# Nanobody replacements against a CopG domain protein

The target is the ribbon-helix-helix protein CopG domain-containing protein from Thermoanaerobacteraceae.

Target sequence: MRKQKQFWTVVSERTFQRLRELSEETGMTITKVMLWILFEQFDYSTEIRNDYTFTTAKGHKIVAKVTDEELEKLQDLAQKHLMSVSRLVRNILYTYFFKKSE

Starting nanobody, numbered sequentially along its chain: QVQLVESGGGLVQPRGSLRLSCAASGFIFDIGAESWYRQAPGKEREMVSTIVLRTGRTNYSDSVKGRFTISRDNAKNTVYLHMNSLKPEDTAVYYCNALTEDGFPWGQGTQVTVSS

Predicted starting complex, target first:
Amino acid sequence: MRKQKQFWTVVSERTFQRLRELSEETGMTITKVMLWILFEQFDYSTEIRNDYTFTTAKGHKIVAKVTDEELEKLQDLAQKHLMSVSRLVRNILYTYFFKKSE
Amino acid sequence: QVQLVESGGGLVQPRGSLRLSCAASGFIFDIGAESWYRQAPGKEREMVSTIVLRTGRTNYSDSVKGRFTISRDNAKNTVYLHMNSLKPEDTAVYYCNALTEDGFPWGQGTQVTVSS
């Protein structure tokens, strides 16, 4: 694996707990689960939410090593959505775990 | 390394049923997850269903909920996708994919064609 790049995100306590639960269920690290969601599971036809309250000081920081290609995909998406990679990833994870009707 | 082989694709009539299989070889236990994806001509690949291997918990895309069922036979290291009420829109190459310790391996795909 040529994982020579990294990105950071900060997620809410709610999102972090869902990542922990899925990590425990699958037996995989939190970072691996997050990357699986970002690159394999998330339905990018879904509207990415930004309609919730988040305070970075109370969040959980996650650092992930990625390939150049994986980082470029995230950067391109972030540019299309007019936000940082950190904010994009946080919003994708929130959207993945918490549908508006829930 | 985990290797995944899909089978069970074919030609089927509308409202018909089909069962796809994803056989895993190499190393696999009750950890990780297995997923089905599909890609129709000219479209991006989309997730169809996933199963968490240890717990059996399942997830489905909205487009297949109520029509498709994912299941696993632990003894055979095989995950199935039971497809019912098939529509021409379900025509695609179906791939299986896994969340493993070593990455996210893919199978080669199996063609499903629903006649119109």

Every structure and binding outcome here is a computational prediction, and none comes from an experiment.

## Glycine 32 to serine, serine 35 to glycine

Computed binding goes down sharply, so the starting design remains the parent sequence. Binder Gly32 makes a backbone hydrogen bond with target Thr26, and Ser35 hydrogen-bonds to target Gln41. Losing the Ser35 hydroxyl may hurt, but the variant has no reliable bound model to confirm this.

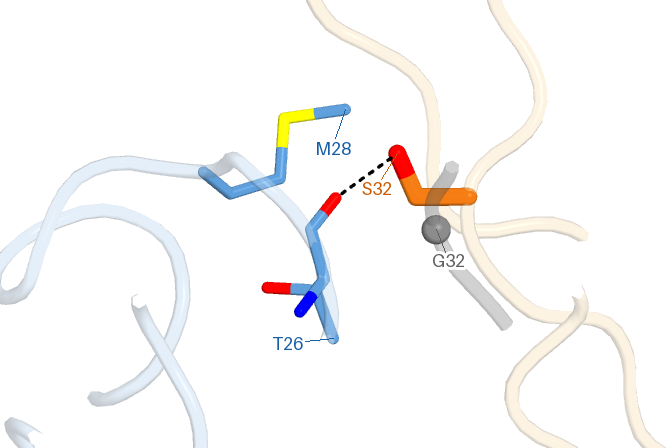
Glycine 32 to serine near target Thr26 and Met28, with the old residue gray, the new one orange and the target's residues blue. Dashes in these pictures mark polar contacts in a single prediction; the text goes by what most predictions agree on, which may be fewer bonds.

## Threonine 55 to valine, leucine 99 to phenylalanine, glutamate 101 to glutamine

The predicted effect is positive, and this variant becomes the parent sequence. Binder Phe99 keeps leucine's contacts with target Thr26, Met28, Lys32 and Trp36 and also reaches Val33, suggesting that the ring fills this largely nonpolar patch better. Gln101 adds a hydrogen bond to target Lys32, while Val55 rests against target Glu25 without threonine's hydrogen bond.

Elsewhere, binder Thr50 gains a hydrogen bond to target Gln41, and Gly32 loses its bond to target Thr26. No single replacement can take the credit.

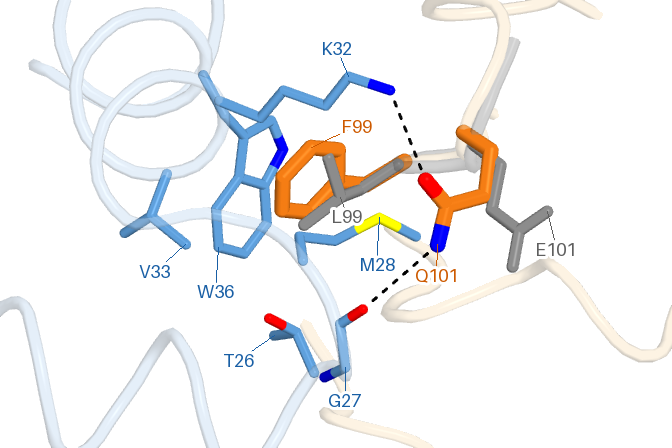
Leucine 99 to phenylalanine and glutamate 101 to glutamine, near target Met28, Lys32, Val33 and Trp36.

## Alanine 33 to arginine, phenylalanine 99 to leucine, phenylalanine 104 to tyrosine

The calculation disfavors this variant. In the parent sequence, all three positions touch target Trp36. The modelled nanobody now sits elsewhere, with Arg33 forming a salt bridge to target Asp76, Leu99 against target Ala78, and Tyr104 against target Leu82 and Met83. A long, charged arginine may fit poorly where alanine sat.

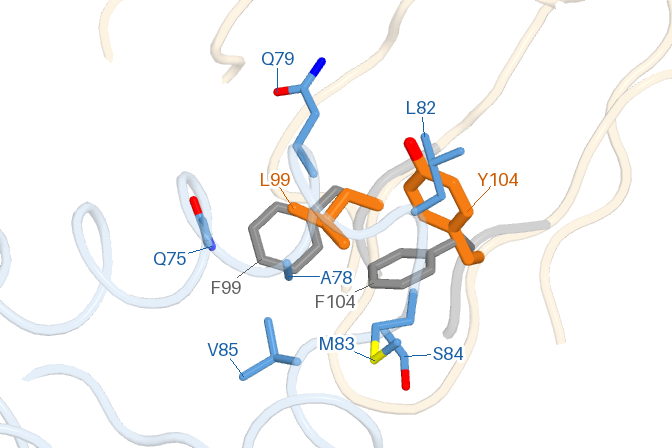
Phenylalanine 99 to leucine and phenylalanine 104 to tyrosine near target Gln75, Ala78, Leu82 and Met83, with the parent overlaid on the variant's pose.

## Threonine 50 to lysine, arginine 57 to serine, asparagine 59 to aspartate

The predicted effect is strongly negative, and no dependable complex emerges. Serine cannot keep binder Arg57's salt bridge to target Glu25, and lysine may crowd the spot where Thr50 meets target Trp36 and Gln41. Binder Asn59 only grazes target Lys100.

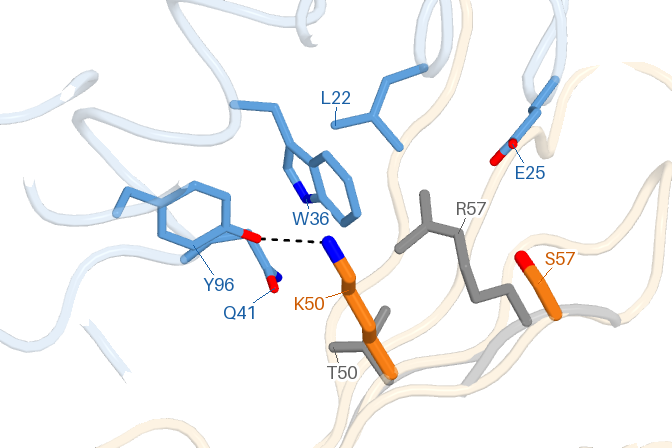
Threonine 50 to lysine and arginine 57 to serine, near target Glu25, Trp36 and Gln41.

## Asparagine 59 to histidine, phenylalanine 99 to leucine, glutamine 101 to asparagine

Computed binding falls steeply. Binder Leu99 no longer reaches target Val33, the shorter Asn101 loses one hydrogen bond to target Lys32, and His59 finds no lasting partner. New contacts also appear, including a salt bridge from binder Arg45 to target Glu40, so the contacts only partly explain so large a drop.

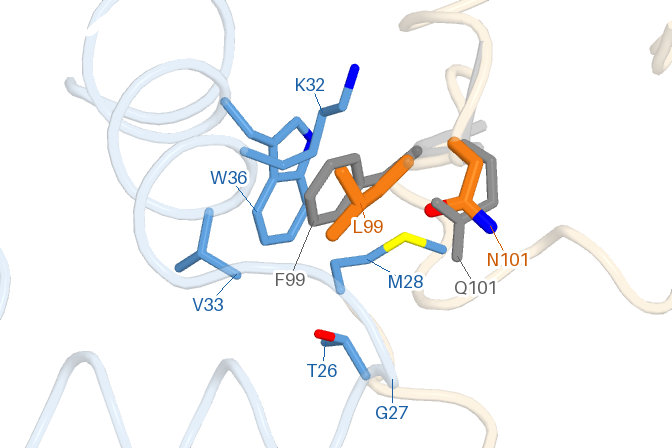
Phenylalanine 99 to leucine and glutamine 101 to asparagine, beside target Met28, Lys32 and Val33.

## Arginine 54 to serine, arginine 57 to tyrosine, phenylalanine 99 to histidine

This variant is heavily disfavored by the calculation, and its placement is uncertain. In the parent sequence, Arg54 hydrogen-bonds to the backbone of target Glu24, and Arg57 pairs with target Glu25. Removing two positive charges beside these acids probably hurts, as may a more polar ring at binder position 99.

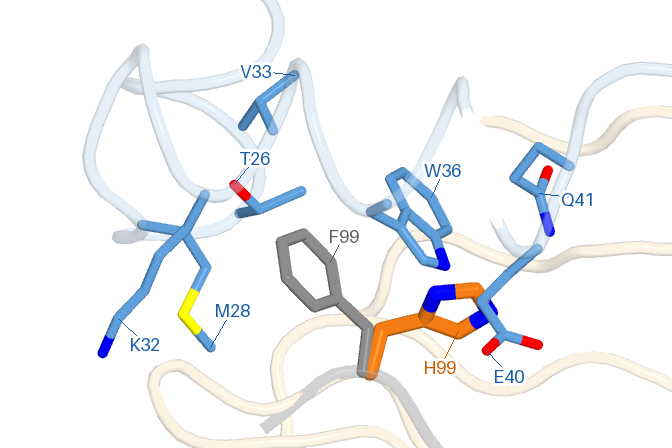
Phenylalanine 99 to histidine, overlaid on the parent's pose near target Met28, Val33 and Trp36.

## Threonine 50 to isoleucine, arginine 57 to leucine, glutamine 101 to asparagine

Computed binding drops a long way, leaving no trustworthy pose. Hydrocarbon side chains cannot reproduce Thr50's hydrogen bond to target Gln41 or Arg57's salt bridge to target Glu25. Binder Asn101 may again fall short of target Lys32.

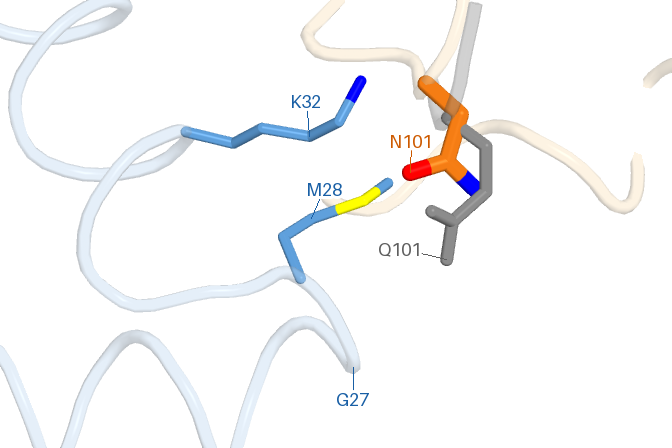
Glutamine 101 to asparagine, beside target Gly27, Met28 and Lys32.

## Aspartate 30 to serine, glycine 32 to alanine, arginine 57 to lysine

Computed binding goes up, and all three replacements enter the parent sequence. Binder Ala32 settles against target Thr26 and Met28, which glycine only brushed. Lys57 preserves the salt bridge to target Glu25, and binder position 30 stays at the fringe. Alanine's added methyl group is a plausible cause, though it is not tested alone.

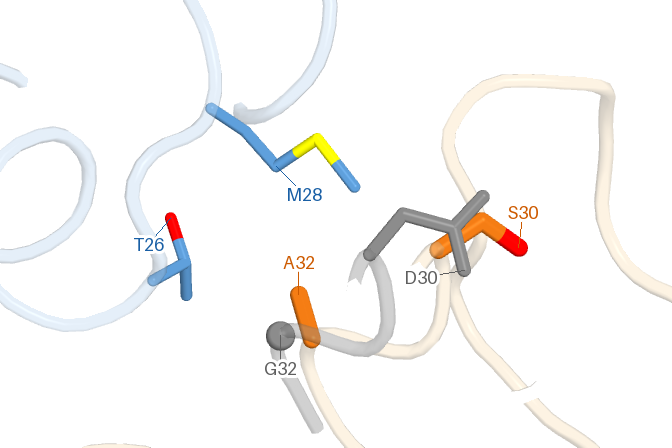
Glycine 32 to alanine and aspartate 30 to serine, near target Thr26 and Met28.

## Alanine 32 to histidine, phenylalanine 104 to tyrosine

The calculation strongly disfavors this pair and cannot place it reliably. Histidine may be too bulky for alanine's spot against target Thr26 and Met28. Tyrosine adds a hydroxyl to a ring lying on target Trp36 and Glu40, which could carry its own cost.

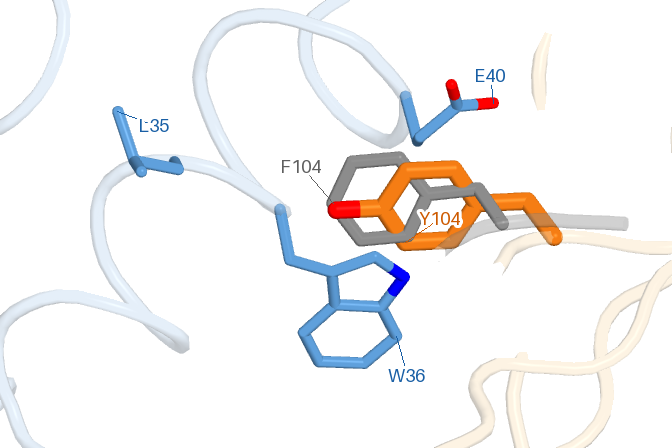
Phenylalanine 104 to tyrosine, near target Leu35, Trp36 and Glu40.

## Serine 35 to threonine, phenylalanine 104 to glutamate

Computed binding is essentially unchanged, and the parent sequence stays. Binder Thr35 retains a hydroxyl and the hydrogen bond to target Gln41. Glu104 gives up contact with target Trp36 and brings a like charge close to target Glu40. A new salt bridge from binder Arg45 to that same glutamate may offset these costs.

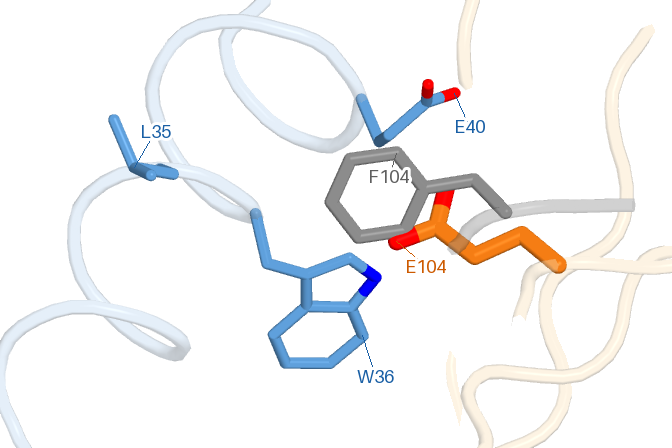
Phenylalanine 104 to glutamate, near target Leu35, Trp36 and Glu40.

## Phenylalanine 99 to isoleucine, threonine 100 to asparagine, phenylalanine 104 to tyrosine

Here the predicted effect is negative. Binder Ile99 misses target Thr26 and Val33, Tyr104 trades target Trp36 for Lys32, and Asn100 remains peripheral. Thinner coverage of the nonpolar patch is a likely explanation.

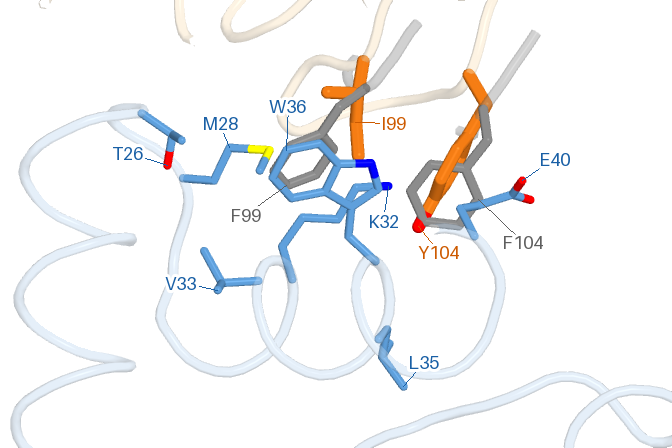
Phenylalanine 99 to isoleucine and phenylalanine 104 to tyrosine, near target Thr26, Val33, Trp36 and Glu40.

## Valine 55 to lysine, phenylalanine 99 to glutamine, phenylalanine 104 to leucine

Computed binding goes down greatly, with no convincing complex. Lysine might seem suited to target Glu25, which binder Val55 touches. However, the variant also removes both aromatic rings that meet target Trp36, and that loss may outweigh any attraction.

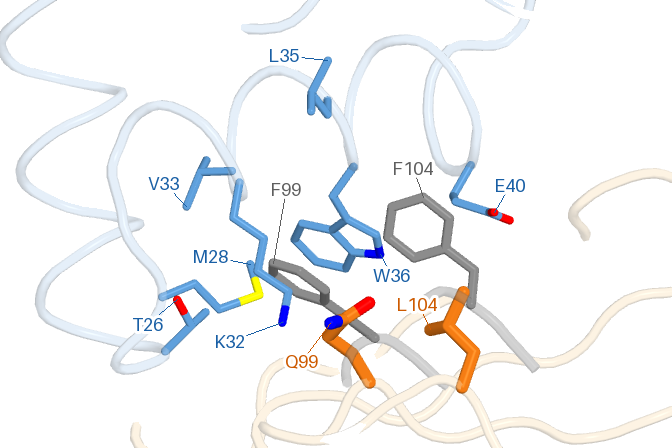
Phenylalanine 99 to glutamine and phenylalanine 104 to leucine, near target Met28, Trp36 and Glu40.

## Alanine 32 to lysine, phenylalanine 99 to isoleucine

A large negative effect is predicted, and the pose is unresolved. Lysine puts a long, charged chain where binder Ala32 fits against target Thr26 and Met28. Isoleucine at binder position 99 earlier accompanied a milder decline, which casts suspicion on the lysine without isolating it.

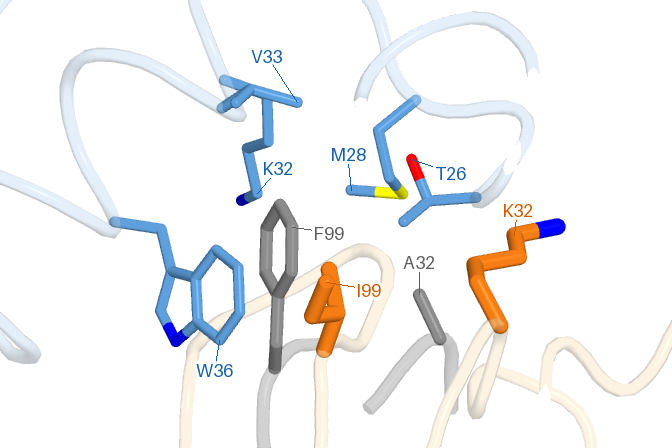
Alanine 32 to lysine and phenylalanine 99 to isoleucine, near target Thr26, Met28 and Trp36.

## Isoleucine 28 to valine, valine 52 to isoleucine

The calculation favors this variant, which becomes the parent sequence. Binder position 28 has no persistent target contact before or after, and Ile52 touches target Glu25 and Thr26 just as valine did. Its extra carbon may tighten the fit, but the unchanged contacts do not explain the gain.

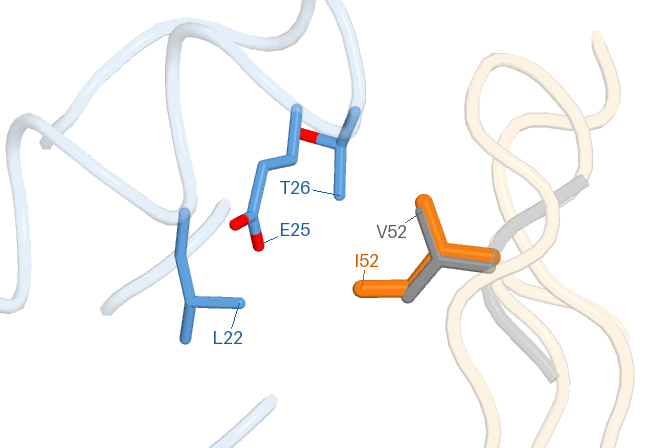
Valine 52 to isoleucine, near target Leu22, Glu25 and Thr26.

## Alanine 32 to lysine, arginine 54 to tyrosine, phenylalanine 99 to isoleucine

Computed binding plunges, and no reliable pose is found. The lysine and isoleucine pair probably disturbs packing around target Thr26 and Met28. Tyrosine, replacing an arginine that bonds to the backbone of target Glu24, does not rescue it.

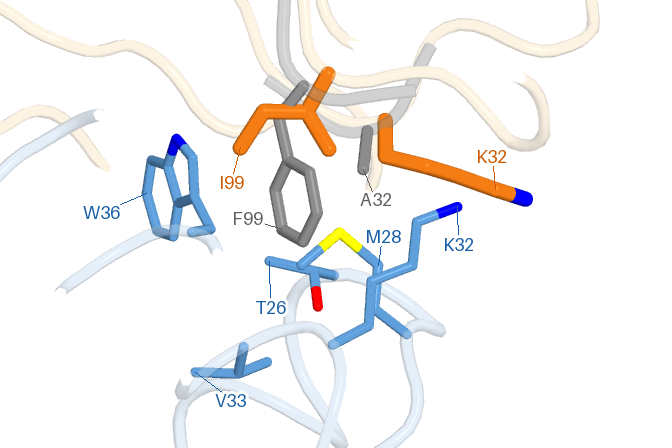
Alanine 32 to lysine and phenylalanine 99 to isoleucine, beside target Thr26, Met28 and Val33.

## Isoleucine 52 to phenylalanine, valine 55 to isoleucine, phenylalanine 99 to glycine

This combination is strongly disfavored by the calculation and lacks a credible bound model. Glycine removes the whole side chain spanning target Met28, Val33 and Trp36, probably leaving a gap. The larger residues at binder positions 52 and 55 may also crowd target Glu25.

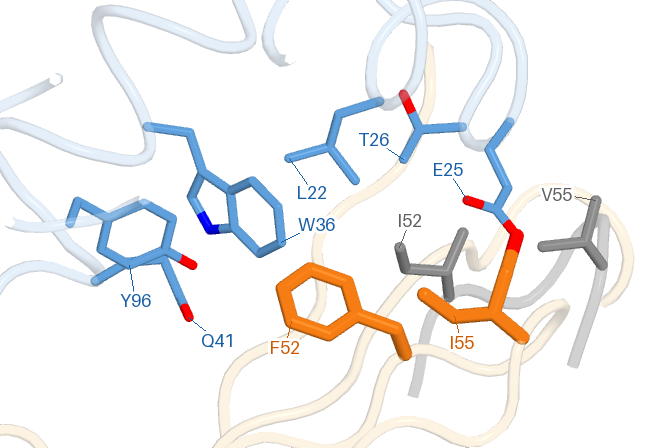
Isoleucine 52 to phenylalanine and valine 55 to isoleucine, near target Leu22, Glu25 and Thr26.

## Alanine 33 to leucine, serine 35 to lysine, phenylalanine 99 to lysine

The predicted effect is severely negative, with the binding geometry left uncertain. Binder Ala33 and Phe99 both lie against target Trp36, so leucine adds bulk and lysine adds charge at a nonpolar surface. Ser35's hydroxyl, a partner for target Gln41, also disappears. Any of these could contribute.

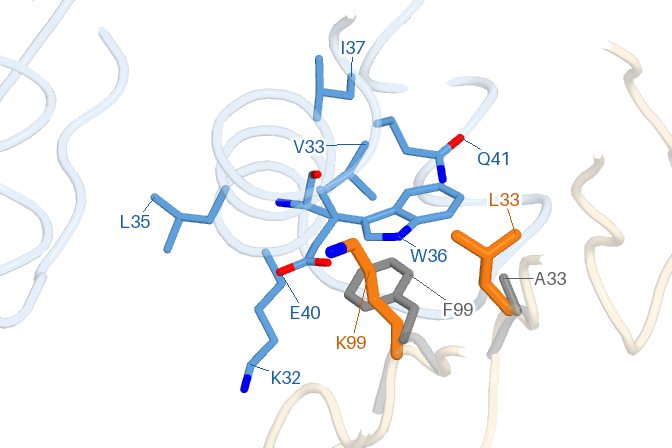
Phenylalanine 99 to lysine and alanine 33 to leucine, overlaid on the parent's pose near target Val33, Trp36 and Gln41.

## Alanine 32 to glycine, valine 55 to threonine, lysine 57 to arginine

Computed binding goes down on restoring these starting residues. Binder Thr55 and Arg57 maintain the contacts with target Glu25. Gly32 regains its backbone hydrogen bond to target Thr26 but loses alanine's packing on target Thr26 and Met28. This again suggests, without proving, that the methyl group helps.

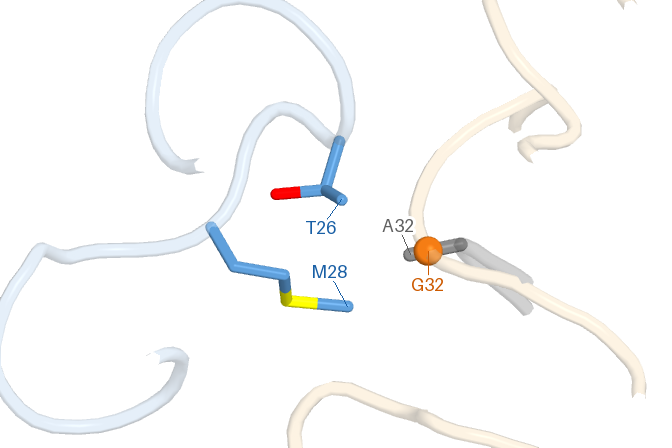
Alanine 32 to glycine, beside target Thr26 and Met28.

## What this target wants from a binder

The best design is the variant that introduces isoleucine 28 to valine and valine 52 to isoleucine. It also inherits Ser30, Ala32, Val55, Lys57, Phe99 and Gln101. Its predicted binding is far better than the starting design's, and its interface is modelled with confidence.

Final sequence: QVQLVESGGGLVQPRGSLRLSCAASGFVFSIAAESWYRQAPGKEREMVSTIILRVGKTNYSDSVKGRFTISRDNAKNTVYLHMNSLKPEDTAVYYCNAFTQDGFPWGQGTQVTVSS

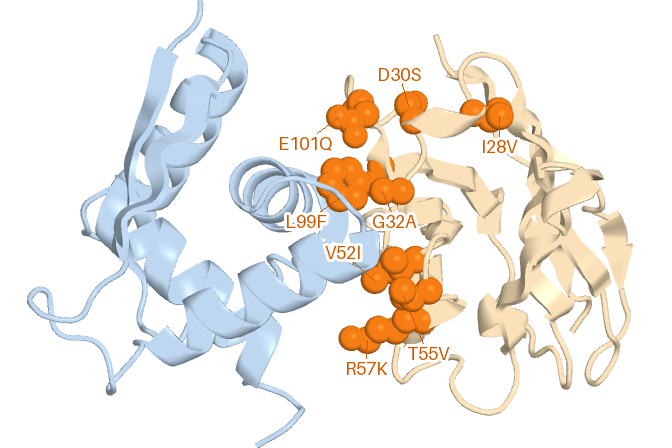
The final complex, with the target pale blue, the binder pale orange and side chains that differ from the start as orange spheres.

Because every variant combines replacements, preferences at single positions are inferences. The predictions favor phenylalanine at binder position 99, covering target Thr26, Met28, Lys32, Val33 and Trp36, with small alanines at binder positions 32 and 33. Around target Glu25, they favor a positive charge at binder position 57 and branched nonpolar residues at 52 and 55.

The favored designs also keep the hydroxyls of binder Ser35, Tyr37 and Thr50 for target Gln41, and binder Gln101 against target Met28 and Lys32. Binder Phe104 covers target Trp36 and Glu40, although glutamate is tolerated there alongside binder Thr35.

The predictions disfavor variants that replace the binder's Phe99, remove its positive charge at position 57, or put bulky or charged side chains at its positions 32, 33, 35 or 50.